The target is a GCN5 N-acetyltransferase from Rhodobacterales, or possibly one domain of it.

Target sequence: MDVRIRPLVRDDSAAVGRIFFLAVHEGTRTAYTAAERLAWAGETIDLASWATRVAQLQGRVAELNGEPVGVMTIDARGYIDLAFVLPSCAGRGIGARLLRACAARAADLGATALSAHASLVARPFFEAQGWHVEAQEIVERRGVPLRRFRMTGPLPTDR

Starting nanobody sequence: QVQLQESGGGLVQAGGSLRLSCAASGSTFSLSDNGWYRQAPGKQRELLASITPGGKAIYADSVKDRFTISRDNAKNTVYLQINSLKPEDTAVYYCNSEAPYPFSRNYNYWGQGTQVTVSS

In silico complex, binder last:
Amino acid sequence: MDVRIRPLVRDDSAAVGRIFFLAVHEGTRTAYTAAERLAWAGETIDLASWATRVAQLQGRVAELNGEPVGVMTIDARGYIDLAFVLPSCAGRGIGARLLRACAARAADLGATALSAHASLVARPFFEAQGWHVEAQEIVERRGVPLRRFRMTGPLPTDR
Amino acid sequence: QVQLQESGGGLVQAGGSLRLSCAASGSTFSLSDNGWYRQAPGKQRELLASITPGGKAIYADSVKDRFTISRDNAKNTVYLQINSLKPEDTAVYYCNSEAPYPFSRNYNYWGQGTQVTVSS
């Protein structure tokens, strides 16, 4: 597999928006209704909003043959805000590679644990990485209730 | 840490109009979706309109011909223009700030609400 992991940069905002949009609308169809996916990701890609959002985030991008196919963000406290891989690239271990890179960065910044709020689709991925559900929550997004899972996970100790 | 303050409510006769304002304090306005909701006595809170940081708006079918949401990023303020008011529009109107994603830390902030009362 010719996958490269690199730092997320501001110029990635269009690619991040596209990965997010496709991952939600196409990649979660077995777990979320069309109304839920519409509330989550919107009807179209809002490039201006993504430019603003990516400027405030740190993380990693996965490239396949030079094209962005996955993104994961992490802050200094170990919180993962975005974790998405293009549906066409799912099941290739790209998510785990992104997590390993993000976890290494968080550890360098002093984090002692990782955390996220996971969707129904993301929960099994994090559980396979040794994460645990701490709480189940329901939030309202644009008037639509969405279930989410507050999860925590360990930092990798070594190789 | 976001504080939201609604204003512009009050008593108005049927057929009238009001402009509701929601002033945001804190650093997250430019990153947040903002919405207007209402809650009438004995009813569930319902979404009326939502607007993204980029200005894209969504409306509930029940109000889309009479209500207009807008935002002024320079003033950190969201507006709801409510026209052709009917007695059934009587409710407390709430401003809301939603984090960009429902799977984020610190997802929602709500204002205290402003009363709109429509007399016949």

The site spans helices (F20, W40, W50, R53), strands (D81, L82, E137, R141, R148) and loops (D46, D75, Y79, R142), mixing hydrophobic and charged surface. The starting nanobody meets it mainly through CDR3. Numbering is sequential along each chain, rather than by an antibody scheme. None of these nanobodies has been made or assayed, so all structures and outcomes are computed. Each step alters the reference, the best design so far.

The first step, A99P+Y101W in CDR3, gives a predicted affinity far ahead of the starting design's. The binder's W101 keeps the tyrosine's packing against target F20, W50, R53 and L82, extends it to D81, and exchanges a hydrogen bond to R53 for one to the D81 backbone. Binder P99 retains the backbone bond to target R141, and binder D33 gains a salt bridge to target R53. The larger ring may fill the pocket better while proline stiffens the loop, but their shares cannot be separated. Both changes enter the reference.

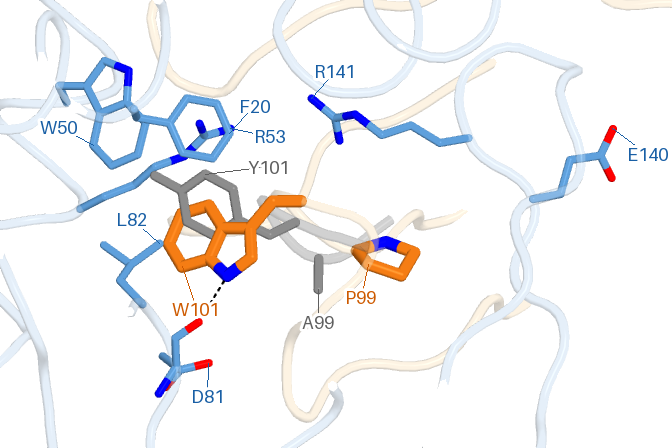
A99P+Y101W near target F20, W50, D81 and R141, with old side chains gray, new ones orange and target residues blue. In every panel, a dashed line is a polar contact in that particular model; the text follows the consensus of the predictions, so the two can differ.

With R105V, also in CDR3, the modelled complex seems more loosely bound. Valine preserves the packing and backbone hydrogen bond with target Y79 but cannot form arginine's salt bridge to target D75. That missing charge pair is the likely cost, and arginine stays.

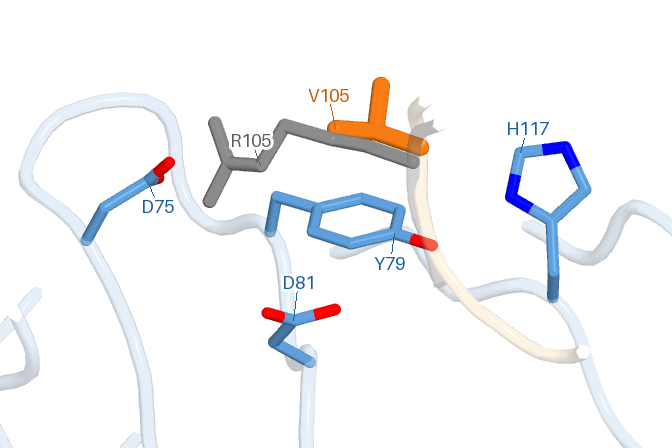
R105V near target D75 and Y79.

Under F103Y+S104D, the predicted interaction suffers heavily. The binder's F103 lies against target Y32, W40, A118, S119 and R148, whereas tyrosine leaves this pocket and rests on D81. Binder D104 keeps serine's backbone bond to target Y79 but loses those to H117 and R148. The pocket may not accommodate a hydroxyl, or the new carboxylate may be repelled by target D81. Neither change is kept.

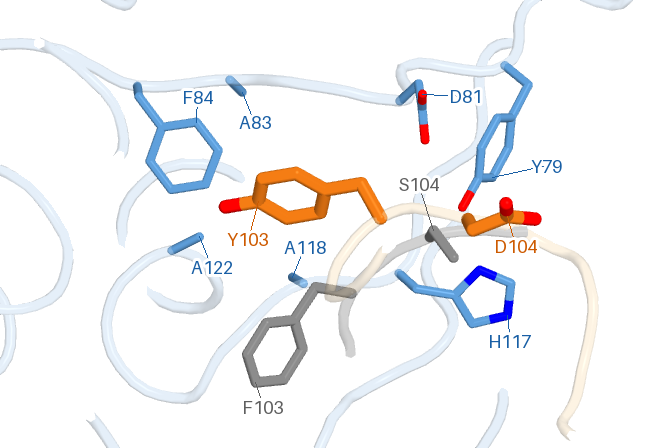
F103Y+S104D near target Y79, D81, H117 and A118.

In the P100E variant, predicted binding is roughly preserved. The CDR3 glutamate maintains the backbone bond to target R141 and adds packing and a salt bridge with target R53, but binder D33 loses its own bridge to R53. One acid appears simply to replace another, and the reference keeps proline.

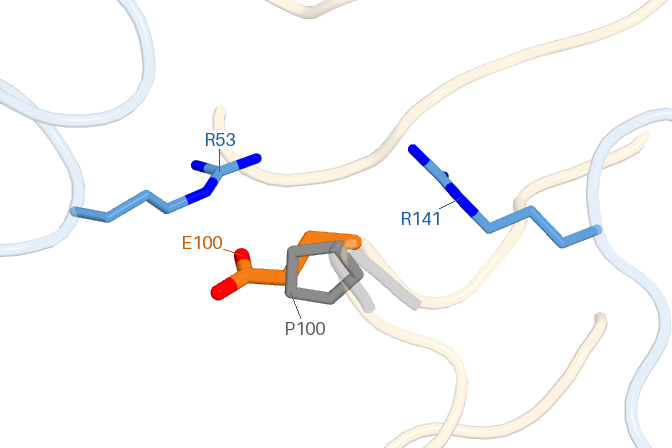
P100E near target R53 and R141.

With I58L+F103Y in place, binding is predicted to be far weaker than for the reference. The complex cannot be placed reliably, so the fate of the CDR2 isoleucine's contact with target R142, and of the phenylalanine's pocket, is unknown. Suspicion falls on F103Y, which is common to this step and the earlier heavy loss, although it is not tested alone. The pair is discarded.

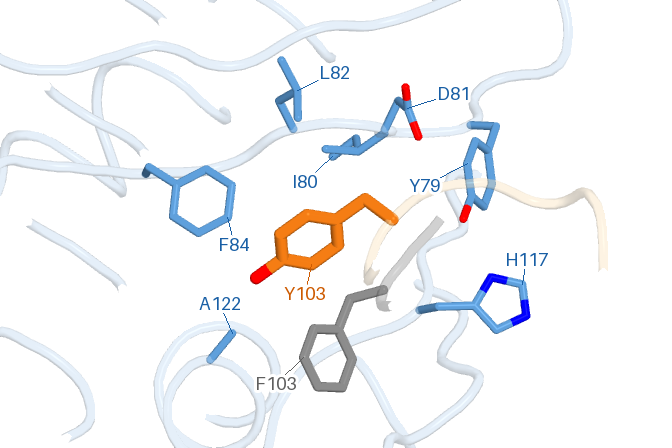
F103Y near target Y79, D81, L82 and H117.

The computed affinity of E98K+Y107E, both in CDR3, comes out behind. In the reference, binder E98 lies against target R141 and bonds to the R142 backbone, while binder Y107 hydrogen-bonds to target E137. Neither replacement holds a lasting contact. Lysine among arginines and glutamate beside glutamate both suggest charge repulsion, and the original residues remain.

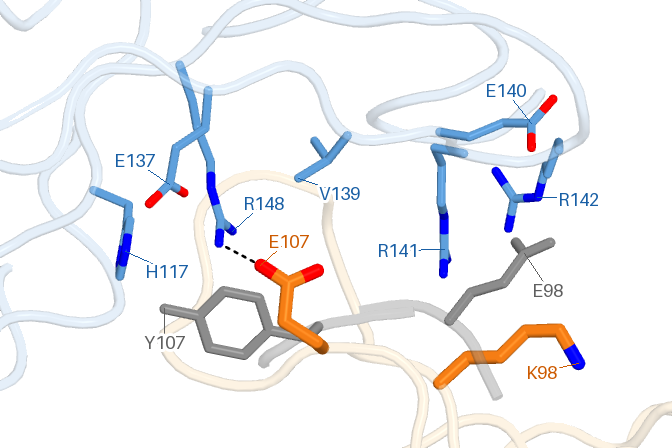
E98K+Y107E near target E137, R141 and R142.

With S32Y in CDR1, the modelled complex seems much more tightly bound. Neither serine nor tyrosine touches the target consistently, so the contacts do not explain the gain. The ring might steady the binder's own loops, but that is conjecture. S32Y joins the reference.

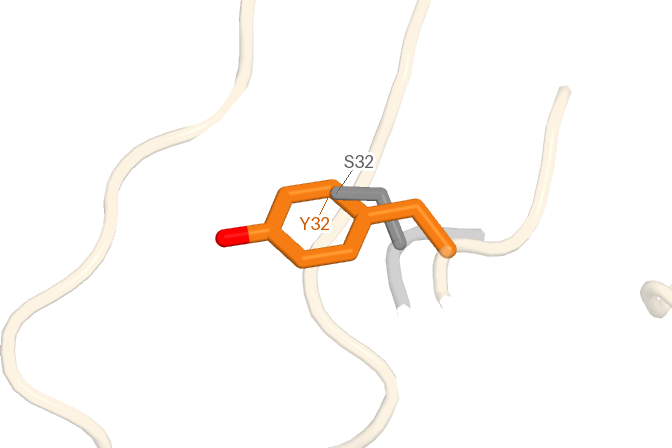
S32Y, with no target residue close enough to be drawn.

The predicted interaction is essentially unaffected by T28I+T52S. Binder position 28, in CDR1, makes no persistent target contact with either side chain. In CDR2, serine keeps threonine's hydrogen bond to target D46 and adds one to S49. Binder K56 also gains bonds to target T44 and the I45 backbone, while binder L31 loses contact with target T52. The rearrangement yields no clear advantage and is not adopted.

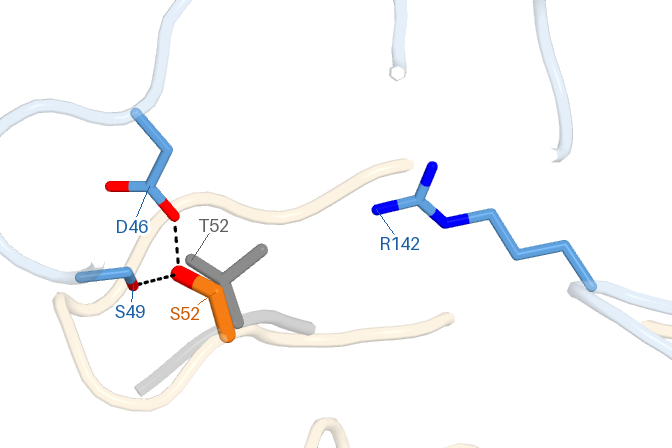
T52S near target D46 and S49.

In the F103L variant, the modelled interaction is weakened. Leucine still occupies the pocket formed by target W40, A118, S119 and R148, and even adds contact with H117 and a backbone bond to Y79, though it no longer reaches target Y32. A flat aromatic ring probably fits here better than a branched aliphatic chain, and phenylalanine is retained.

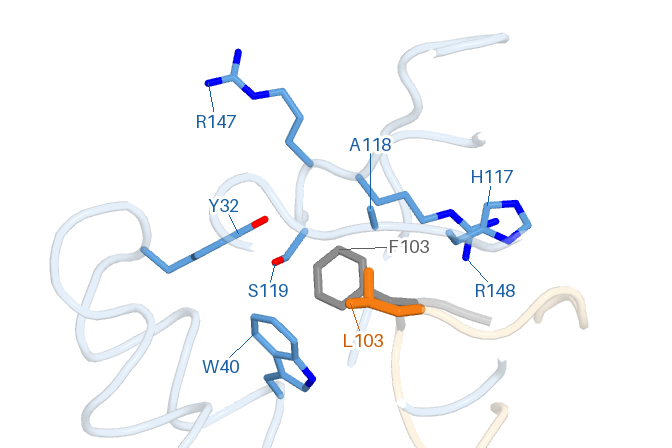
F103L near target Y32, W40, A118 and R148.

With L31Y+T52S in place, predicted binding is stronger than for the reference. The CDR1 leucine touches target T52 and Q56, whereas tyrosine lies along R53, Q56 and L57 and bonds to R53 through its backbone. Binder S52 again bonds to target D46 and S49. Nearby, binder S30 gains a hydrogen bond to target Q56, and binder P53 settles against target R53. Since T52S brings no clear gain alongside T28I, the tyrosine's broad contact with the helix is the likelier cause, though it is not isolated. Both changes are carried forward.

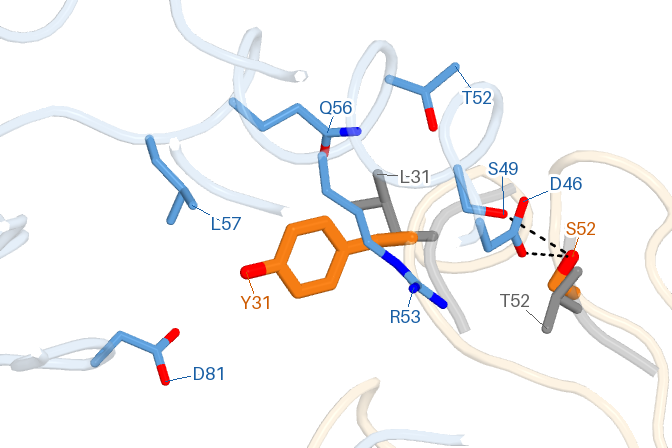
L31Y+T52S near target D46, S49, R53, Q56 and L57.

The expected affinity of P99A+N108Y falls far behind the reference's. These CDR3 positions keep their hydrogen bonds, 99 to target R141 and 108 to the backbone of target E140. The losses lie around them: binder Y37 and E98 release the backbone of target G143 and R142, respectively, and binder Y107 loses its bond to target E137. This stretch of the target seems less well held, but the pair alone cannot show which change is responsible. Both are dropped.

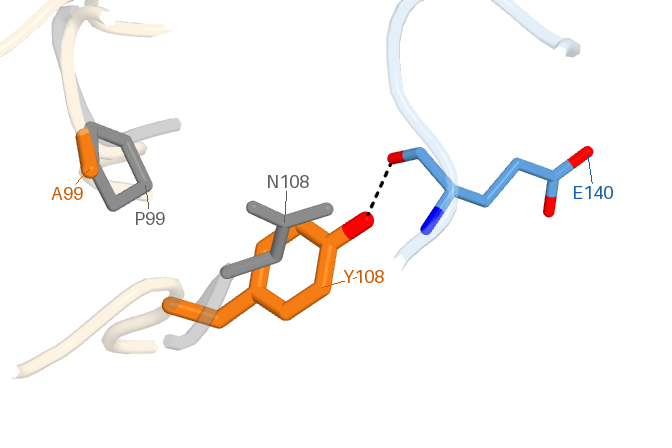
P99A+N108Y near target E140.

With P100Y+P102D in CDR3, the predicted complex seems much looser. Binder P102 nestles against target W40, R141 and L146 and makes a backbone bond to R148, while aspartate only grazes W40. Tyrosine at binder position 100 keeps the bond to target R141 but contacts S49 instead of R53, and binder W101 loses its bond to target D81. A charge probably suits the largely nonpolar surface of W40 and L146 poorly, and removing both prolines may relax the loop. The prolines stay.

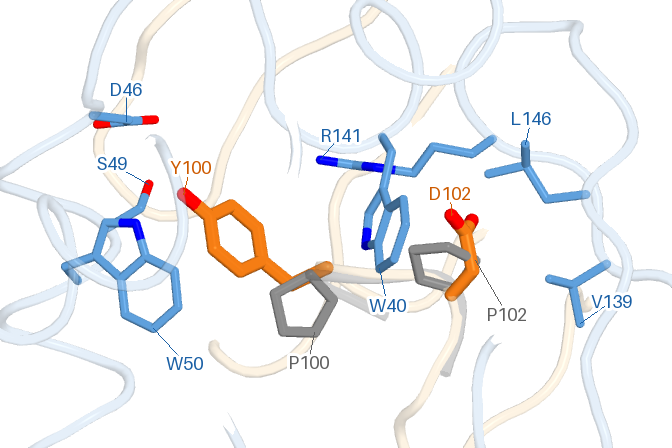
P100Y+P102D near target W40, S49, R141 and L146.

The computed interaction suffers severely under S52H+P99V. Histidine in CDR2 keeps the hydrogen bond to target D46 but loses the one to S49. Valine in CDR3 only brushes target R141, without proline's backbone bond, and binder Y31 loses its hold on target R53. Either bulkier side chain could be displacing the neighbouring loops, and neither is kept.

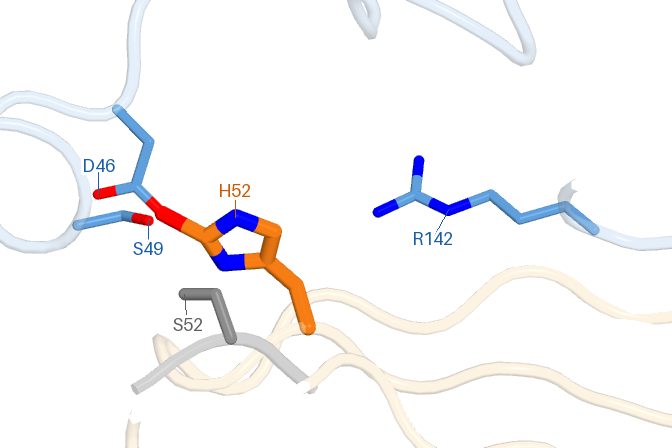
S52H near target D46, S49 and R142.

In the Y31I+F103N variant, predicted binding is greatly weakened. Isoleucine in CDR1 touches target R53 but gives up the backbone bond to it and the contacts with Q56 and L57. Asparagine in CDR3 loses the packing against target W40, A118, S119 and R148, making only a backbone bond to Y79. Both changes remove a well-seated aromatic ring, so either could account for the loss, and the reference stands.

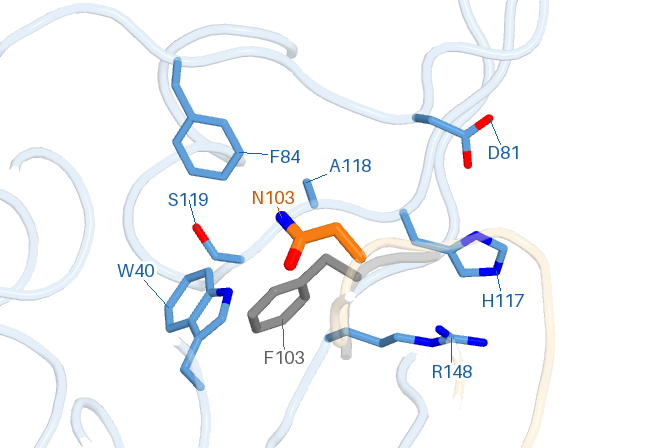
F103N near target W40, A118, S119 and R148.

With N108Y alone in place, binding is predicted to be far weaker than for the reference. The bond to the target's E140 backbone survives, yet binder Y37, E98 and Y107 again lose their hydrogen bonds to target G143, R142 and E137. N108Y is therefore sufficient for a large loss without P99A, whose own effect remains unknown. The bulky ring probably shifts this edge of the interface, and asparagine stays.

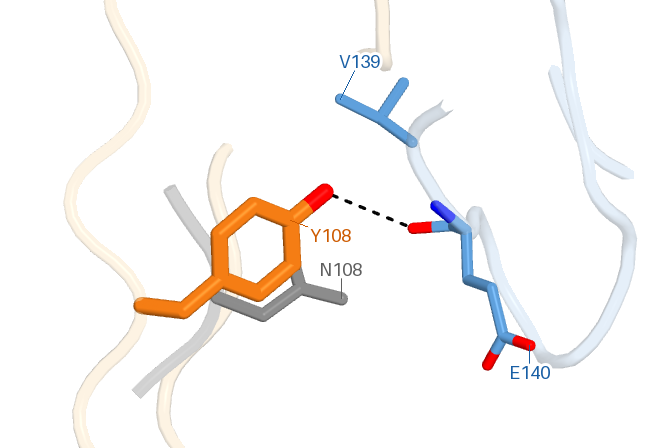
N108Y near target V139 and E140.

The best design overall carries L31Y+S32Y+T52S+A99P+Y101W. It is predicted to bind far better than the starting nanobody, with a confidently modelled interface.

Final sequence: QVQLQESGGGLVQAGGSLRLSCAASGSTFSYYDNGWYRQAPGKQRELLASISPGGKAIYADSVKDRFTISRDNAKNTVYLQINSLKPEDTAVYYCNSEPPWPFSRNYNYWGQGTQVTVSS

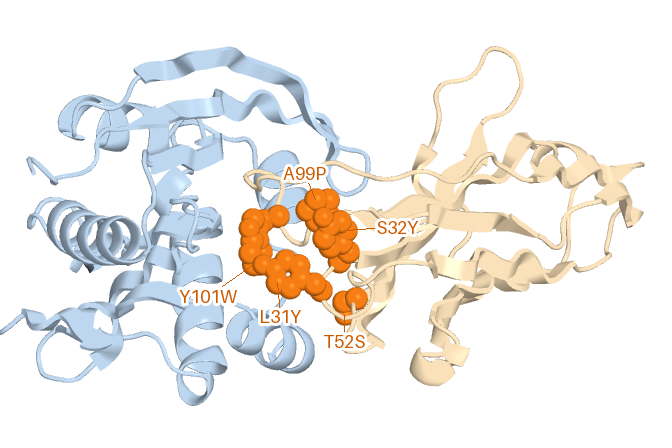
The whole final complex, with the target pale blue, the binder pale orange and side chains that differ from the start as orange spheres.

For this target, the predictions favor a CDR3 with a nonpolar, ring-rich tip: tryptophan at 101 against target F20, W50 and L82, proline at 102 against W40 and L146, and phenylalanine at 103 against W40, A118 and R148. Proline at 99 accompanies the tryptophan in the best design, while position 100 accepts proline or glutamate. Around this core, the favored charges complement the target's, with binder D33 and E98 facing its arginines and binder R105 paired with its D75. Binder Y107 and N108 hold the strand bearing target E137 and E140. In CDR1, the predictions favor tyrosine at 31 along the target's R53 helix and, for reasons the contacts leave open, tyrosine at 32. In CDR2, a small hydroxyl side chain at 52 suits target D46 and S49.

The clearest changes to avoid, each predicted to weaken binding on its own, are a bulky ring at binder position 108, leucine at 103 and valine at 105. On evidence from paired changes only, the predictions also argue against polar groups at 103, acids at 102, 104 or 107, a positive charge at 98, and added bulk at 52 or 99.